Q: The target is a bacterial VOC domain-containing protein: MVKTIQYRFHHIGIPTTVKREGERYSSTFKMYTSGGEESPYRIQYHRFEEDCPLHPLIKTKTHVAFQVDDLQAAIAGQEIILGPYEPFNGFKVAMIIDSDSPIELIETTLSEEEIWYKHHNNSVIYPEDGLT

The starting design is a 70-residue minibinder: SRYVEPLRRLAAREPQAALQYKLFVVNYLREHGGKEFSERELLRAFLDWIAENHKRFFARFGFDADKYRQ

Modelled complex:
Amino acid sequence: MVKTIQYRFHHIGIPTTVKREGERYSSTFKMYTSGGEESPYRIQYHRFEEDCPLHPLIKTKTHVAFQVDDLQAAIAGQEIILGPYEPFNGFKVAMIIDSDSPIELIETTLSEEEIWYKHHNNSVIYPEDGLT
Amino acid sequence: SRYVEPLRRLAAREPQAALQYKLFVVNYLREHGGKEFSERELLRAFLDWIAENHKRFFARFGFDADKYRQ
């Protein structure tokens, strides 16, 4: 029996060159992120530094993120361009390419409250969250 | 080991490869926290990770993981 992967919409990430109020810097990715948790539409904006080491498609194209129940199954046979990695405990992420479109895939046991409103020890994206 | 210097050189030259290595290392340390391991063991695990899931990504930088997995 073939397992069916279900994709549940999570967010959209839009590249921008405009500095946005409330943006937060990630030293790991050399980019700024804003939006997301304060938007009912789940839209994040990413502003990239010139030396950002992310794949060019991530830096230039809008990406759609989906939650899946099994990340390893979802990335099997796909062209992976970031990860898989665990930005913080209980939240696994990879990015792939589907016909030149970047897709983010997320496997998590965390609730939305735990994702957006809780400090995360050992955050890969924001290492400072584990310091104080 | 035949893979150690090629992997060091790749990570030093290619920022996208260095980022993937950093993400791999963070995950590795979480899984092996408190256990001792050598750089050789770490780089072997990274080599296997590339070969299983990331051949296409690393081939763009001229790296063939299967060459070193004997």

How does it sit on the target?

A: Its second and third helices lie against target loops. On helix 2, L19 and L23 cover a hydrophobic patch around target F29 and L82, while Q20, N27 and R30 hydrogen-bond to the target's backbone. Helix 3 lines the target stretch from E79 to G83 with W49, H54, R56, F57 and R60. All structures and binding effects here are computed, not measured.

Q: What does Q16I do on binder helix 2?

A: The predicted effect is negative. Q16 only grazes target P53, L54, H55 and P56, yet with isoleucine the binder cannot be placed reliably. Such light contacts do not explain the loss.

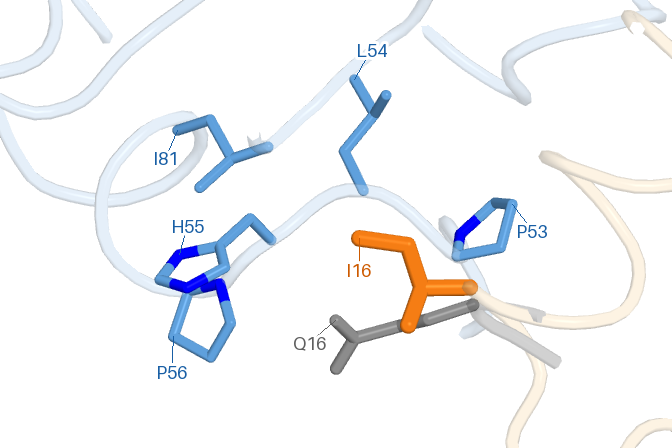
Q16I beside target P53, L54, H55 and P56, with the old side chain gray, the new one orange and target residues blue. These views use one predicted model apiece and draw its polar contacts as dashes; the description keeps to bonds found in a majority of the models.

Q: And F57I, on helix 3?

A: This mutant is expected to be a weaker binder than the start. F57 rests against target I81, whereas isoleucine finds no lasting partner, perhaps because it lacks the ring's reach.

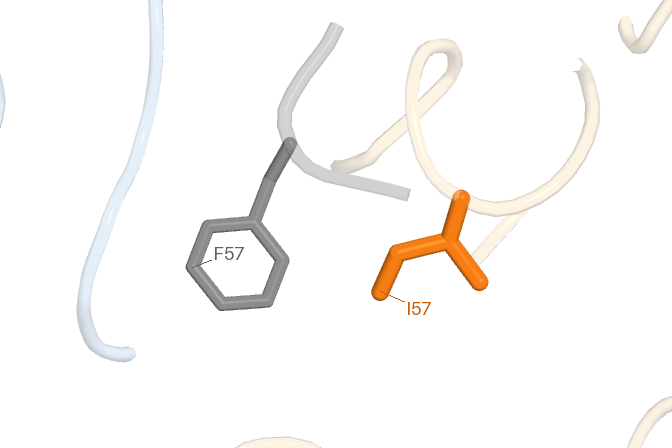
F57I, with the old binder superimposed on the new pose.

Q: What about L23P?

A: Predicted affinity is far lower. L23 nestles against target F29, L82 and Y85, and the mutant has no dependable pose. Proline probably both sacrifices that packing and distorts helix 2, since it cannot donate a backbone hydrogen bond.

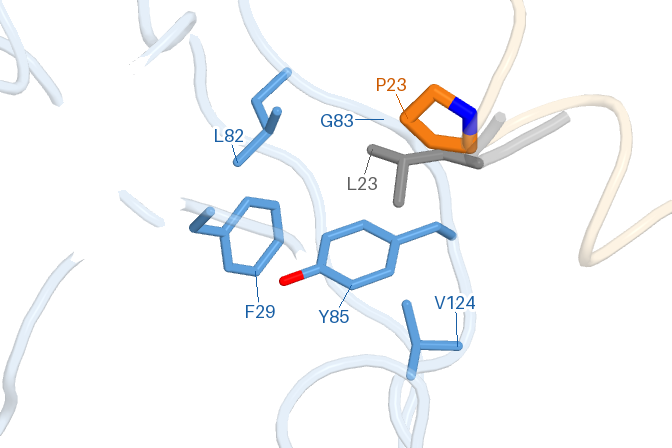
L23P overlaid on the earlier pose, near target F29, L82 and Y85.

Q: How does W49T fare?

A: It scores below the start. W49 on helix 3 lies over target G83, while threonine makes no persistent contact. Glycine leaves the backbone exposed, which likely suits a broad, flat ring.

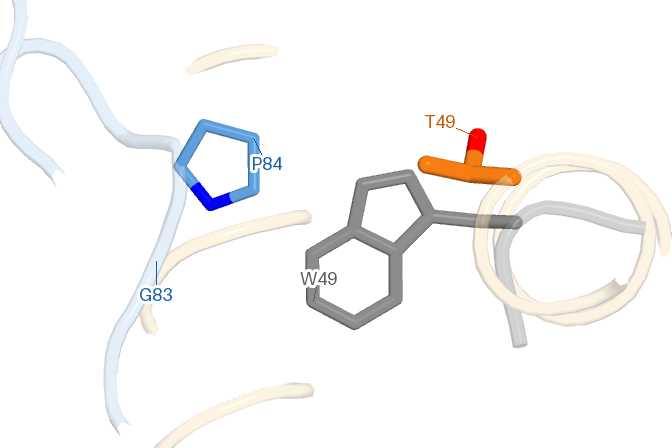
W49T with target G83 and P84.

Q: What happens with H54Q?

A: The predicted effect is positive, and this mutant becomes the current lead. Like histidine, glutamine touches target I80 and hydrogen-bonds to the G83 backbone. Elsewhere, binder N53 gains contact with target P84, and binder Q20 loses target L82. A more flexible donor may fit better, but the unchanged partners at position 54 leave the cause uncertain.

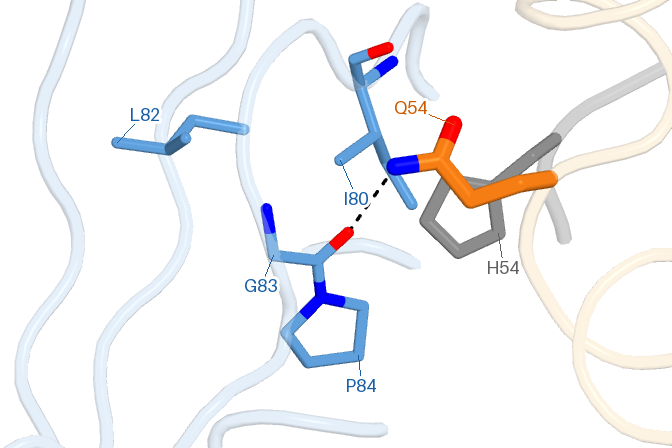
H54Q with target I80, L82, G83 and P84.

Q: With H54Q carried forward, what does L23W do?

A: It is expected to reduce affinity sharply. Leucine's fit against target F29, L82 and Y85 gives way to an uncertain placement of the binder. Tryptophan is also hydrophobic, but is probably too bulky for this space.

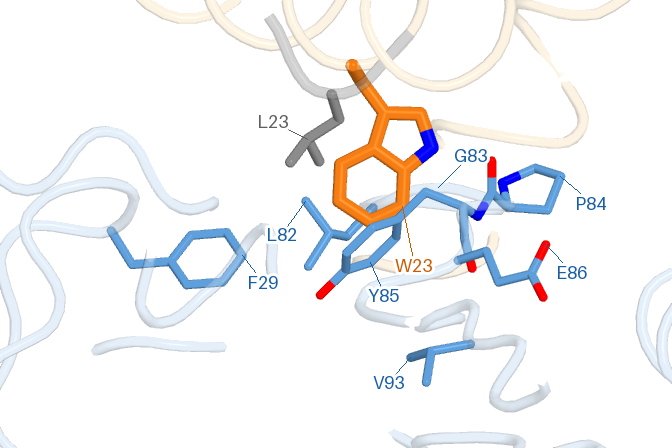
L23W overlaid on the earlier pose, near target F29, L82 and Y85.

Q: And R56Y?

A: Predicted affinity is lower than the current lead's. R56 on helix 3 leans on target E79, and tyrosine holds no stable contact. A flexible, positive side chain plausibly suits that acidic neighbor better.

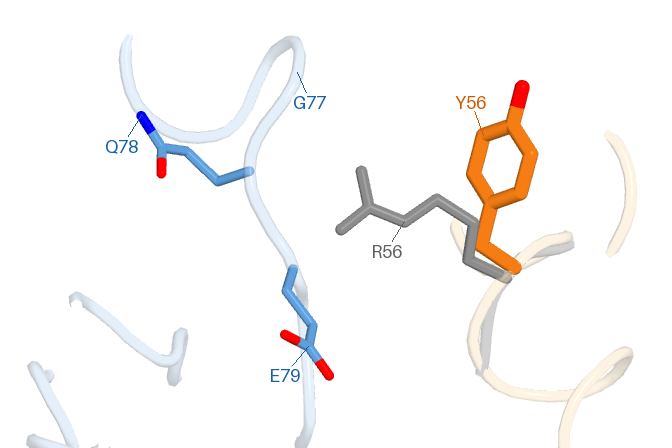
R56Y with target G77, Q78 and E79.

Q: What comes of F57W?

A: It scores far below the current lead. Tryptophan keeps phenylalanine's contact with target I81 and adds target H55, but binder R56 loses target E79. The larger ring may disturb its neighbors, though the contacts hardly account for so large a drop.

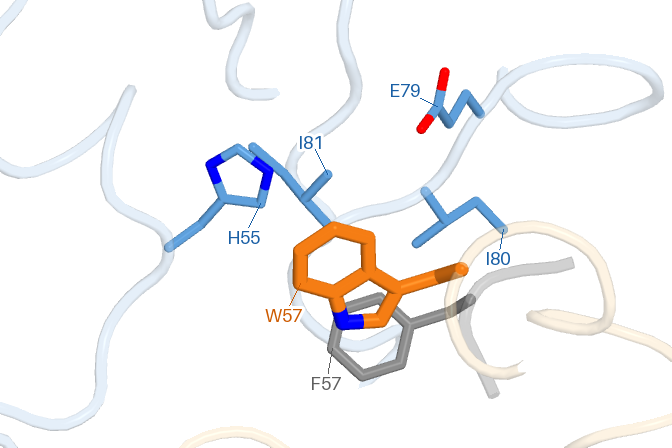
F57W with target H55, E79, I80 and I81.

Q: Back on helix 2, what about L19R?

A: The predicted effect is strongly negative. L19 sits among target F29, P53 and L54, and with arginine no convincing complex emerges. Burying a charge in this nonpolar patch is likely costly.

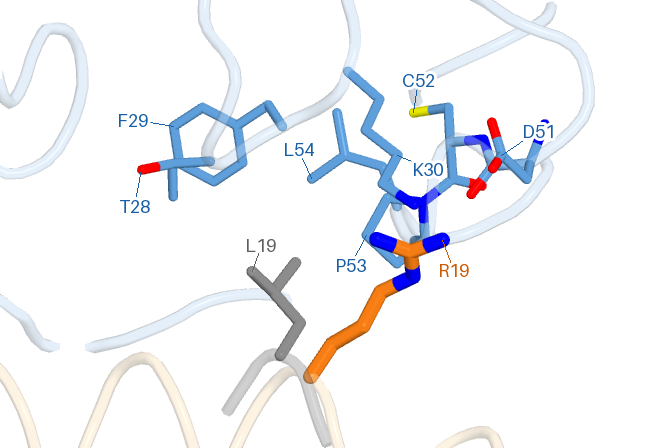
L19R overlaid on the earlier pose, near target F29, P53 and L54.

Q: And L19Y?

A: This mutant is expected to be a much weaker binder. It too lacks a reliable pose. Taken with arginine, tyrosine suggests that the patch at target F29, P53 and L54 prefers something compact and fully nonpolar.

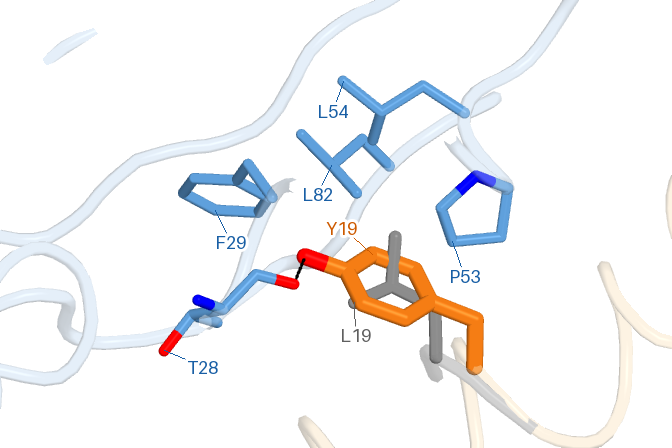
L19Y with target F29, P53, L54 and L82.

Q: What does N27L do?

A: Predicted affinity is much lower. N27 touches target E86 and hydrogen-bonds to its backbone. Leucine is similar in size and keeps the touch, but cannot form the bond, probably leaving a backbone group without a partner.

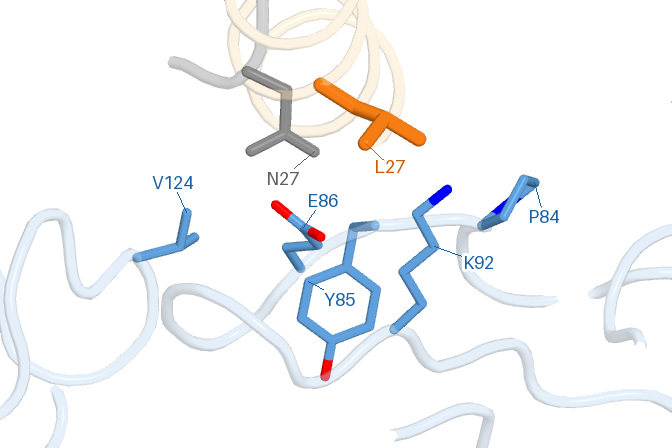
N27L with target P84, Y85 and E86.

Q: How about Q16T?

A: It scores below the current lead, where Q16 contacts target L54 and H55. Threonine keeps H55 and hydrogen-bonds to the target's P53 backbone. Other contacts appear too, but binder N27 loses target E86 and binder V26 loses target V124. Those losses may outweigh the gains.

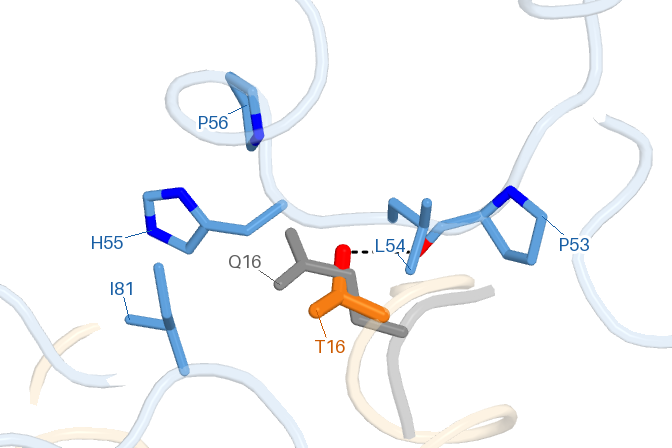
Q16T with target P53, L54 and H55.

Q: What happens with N53Y on helix 3?

A: It is expected to enhance affinity, and it joins H54Q in the current lead. Asparagine touches only target P84. Tyrosine spreads across target Q72, I75, I80 and P84 and hydrogen-bonds to Q72. Its ring seems to cover nonpolar surface beyond asparagine's reach while still offering a polar tip. Binder Q20 also gains a bond to the target's I81 backbone, although some contacts elsewhere disappear.

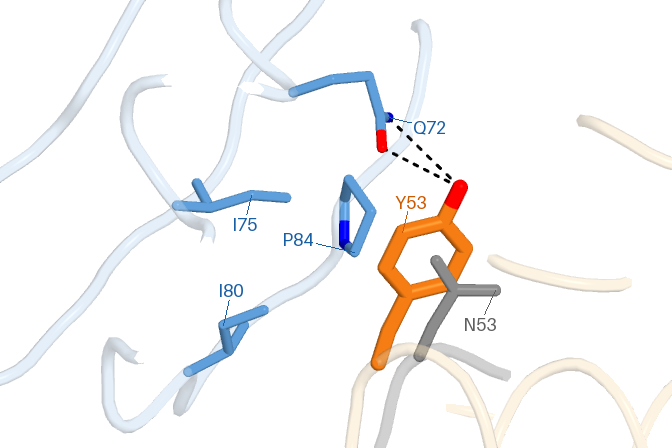
N53Y with target Q72, I75, I80 and P84.

Q: On that background, what does F57Y do?

A: Predicted affinity is far lower. The residue leaves target I81 to hydrogen-bond with target Q72 and, backbone to backbone, with G77. The binder shifts, and its Q20 loses the bond to target I81. The added hydroxyl may be unwelcome where phenylalanine sits, forcing a poorer arrangement.

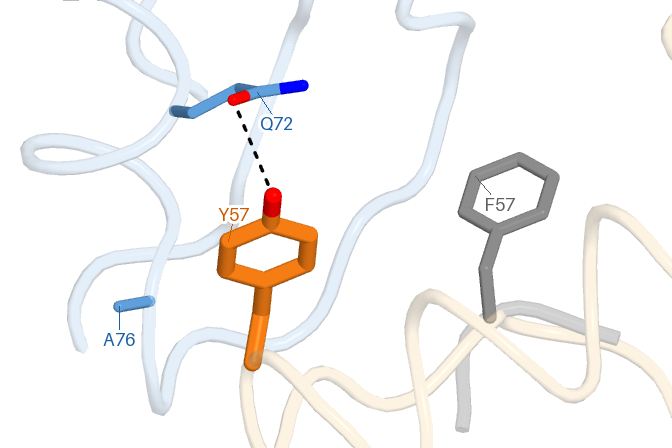
F57Y near target Q72 and A76, with the old binder superimposed on the new pose.

Q: And R30W?

A: The predicted effect is negative. R30 on helix 2 hydrogen-bonds to the target backbone at E86 and P87, whereas tryptophan lies against target E86, F88 and N122. That packing apparently does not repay the loss of arginine's bonds.

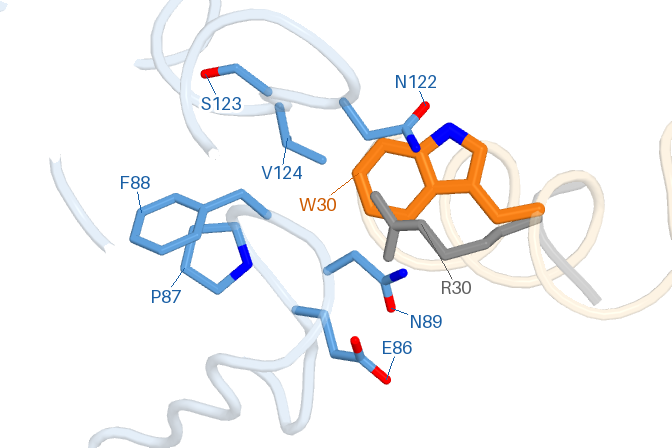
R30W with target E86, P87, F88 and N122.

Q: What about Q54R?

A: It is expected to reduce affinity greatly. Q54 hydrogen-bonds to the target's G83 backbone, and with arginine the binder's position becomes uncertain. Histidine and glutamine both make that bond, so arginine's length or charge is the likely obstacle.

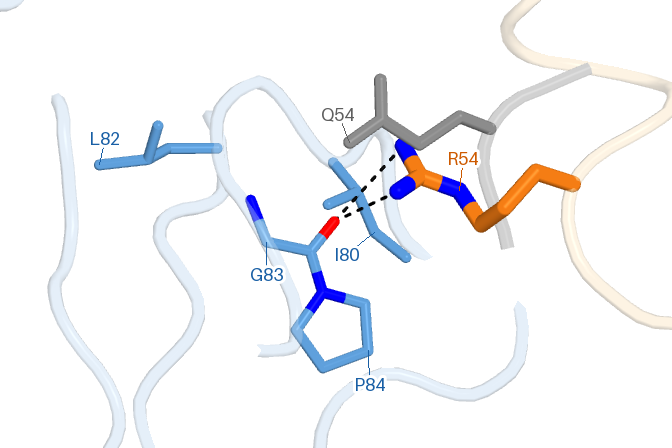
Q54R with target I80, L82, G83 and P84.

Q: Which design is best overall?

A: H54Q+N53Y, which has a confidently modelled interface and far higher predicted affinity than the start. Its sequence is: SRYVEPLRRLAAREPQAALQYKLFVVNYLREHGGKEFSERELLRAFLDWIAEYQKRFFARFGFDADKYRQ

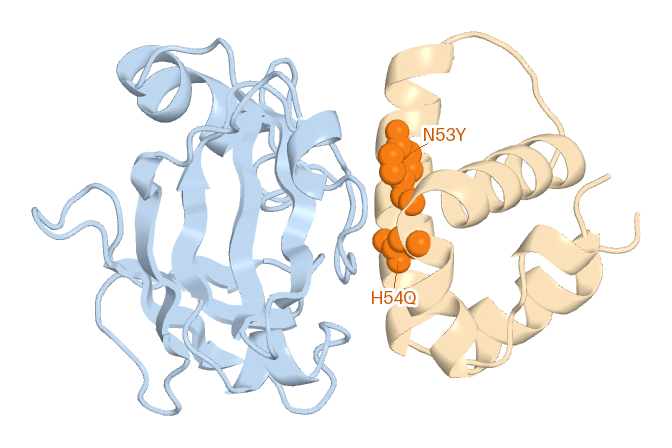
The final complex, with the target pale blue, the binder pale orange and the H54Q+N53Y side chains as orange spheres.

Q: What does this target want from a binder?

A: The predictions favor a closely fitted hydrophobic center bordered by hydrogen bonds to loop backbone. On binder helix 2, that means leucines at 19 and 23 against the patch around target F29, N27 and R30 bonding to the backbone around target E86, and glutamine kept at 16.

On helix 3, they favor tryptophan at 49 over target G83 and P84, tyrosine at 53 reaching target Q72 and I75, glutamine at 54 for the target's G83 backbone, arginine at 56 beside target E79, and phenylalanine at 57 on target I81.

They disfavor extra bulk at binder positions 19, 23, 54 and 57, proline at 23, smaller side chains at 49 and 57, and trading backbone hydrogen bonds for hydrophobic contact. New contacts appear to help only when the existing anchors stay in place.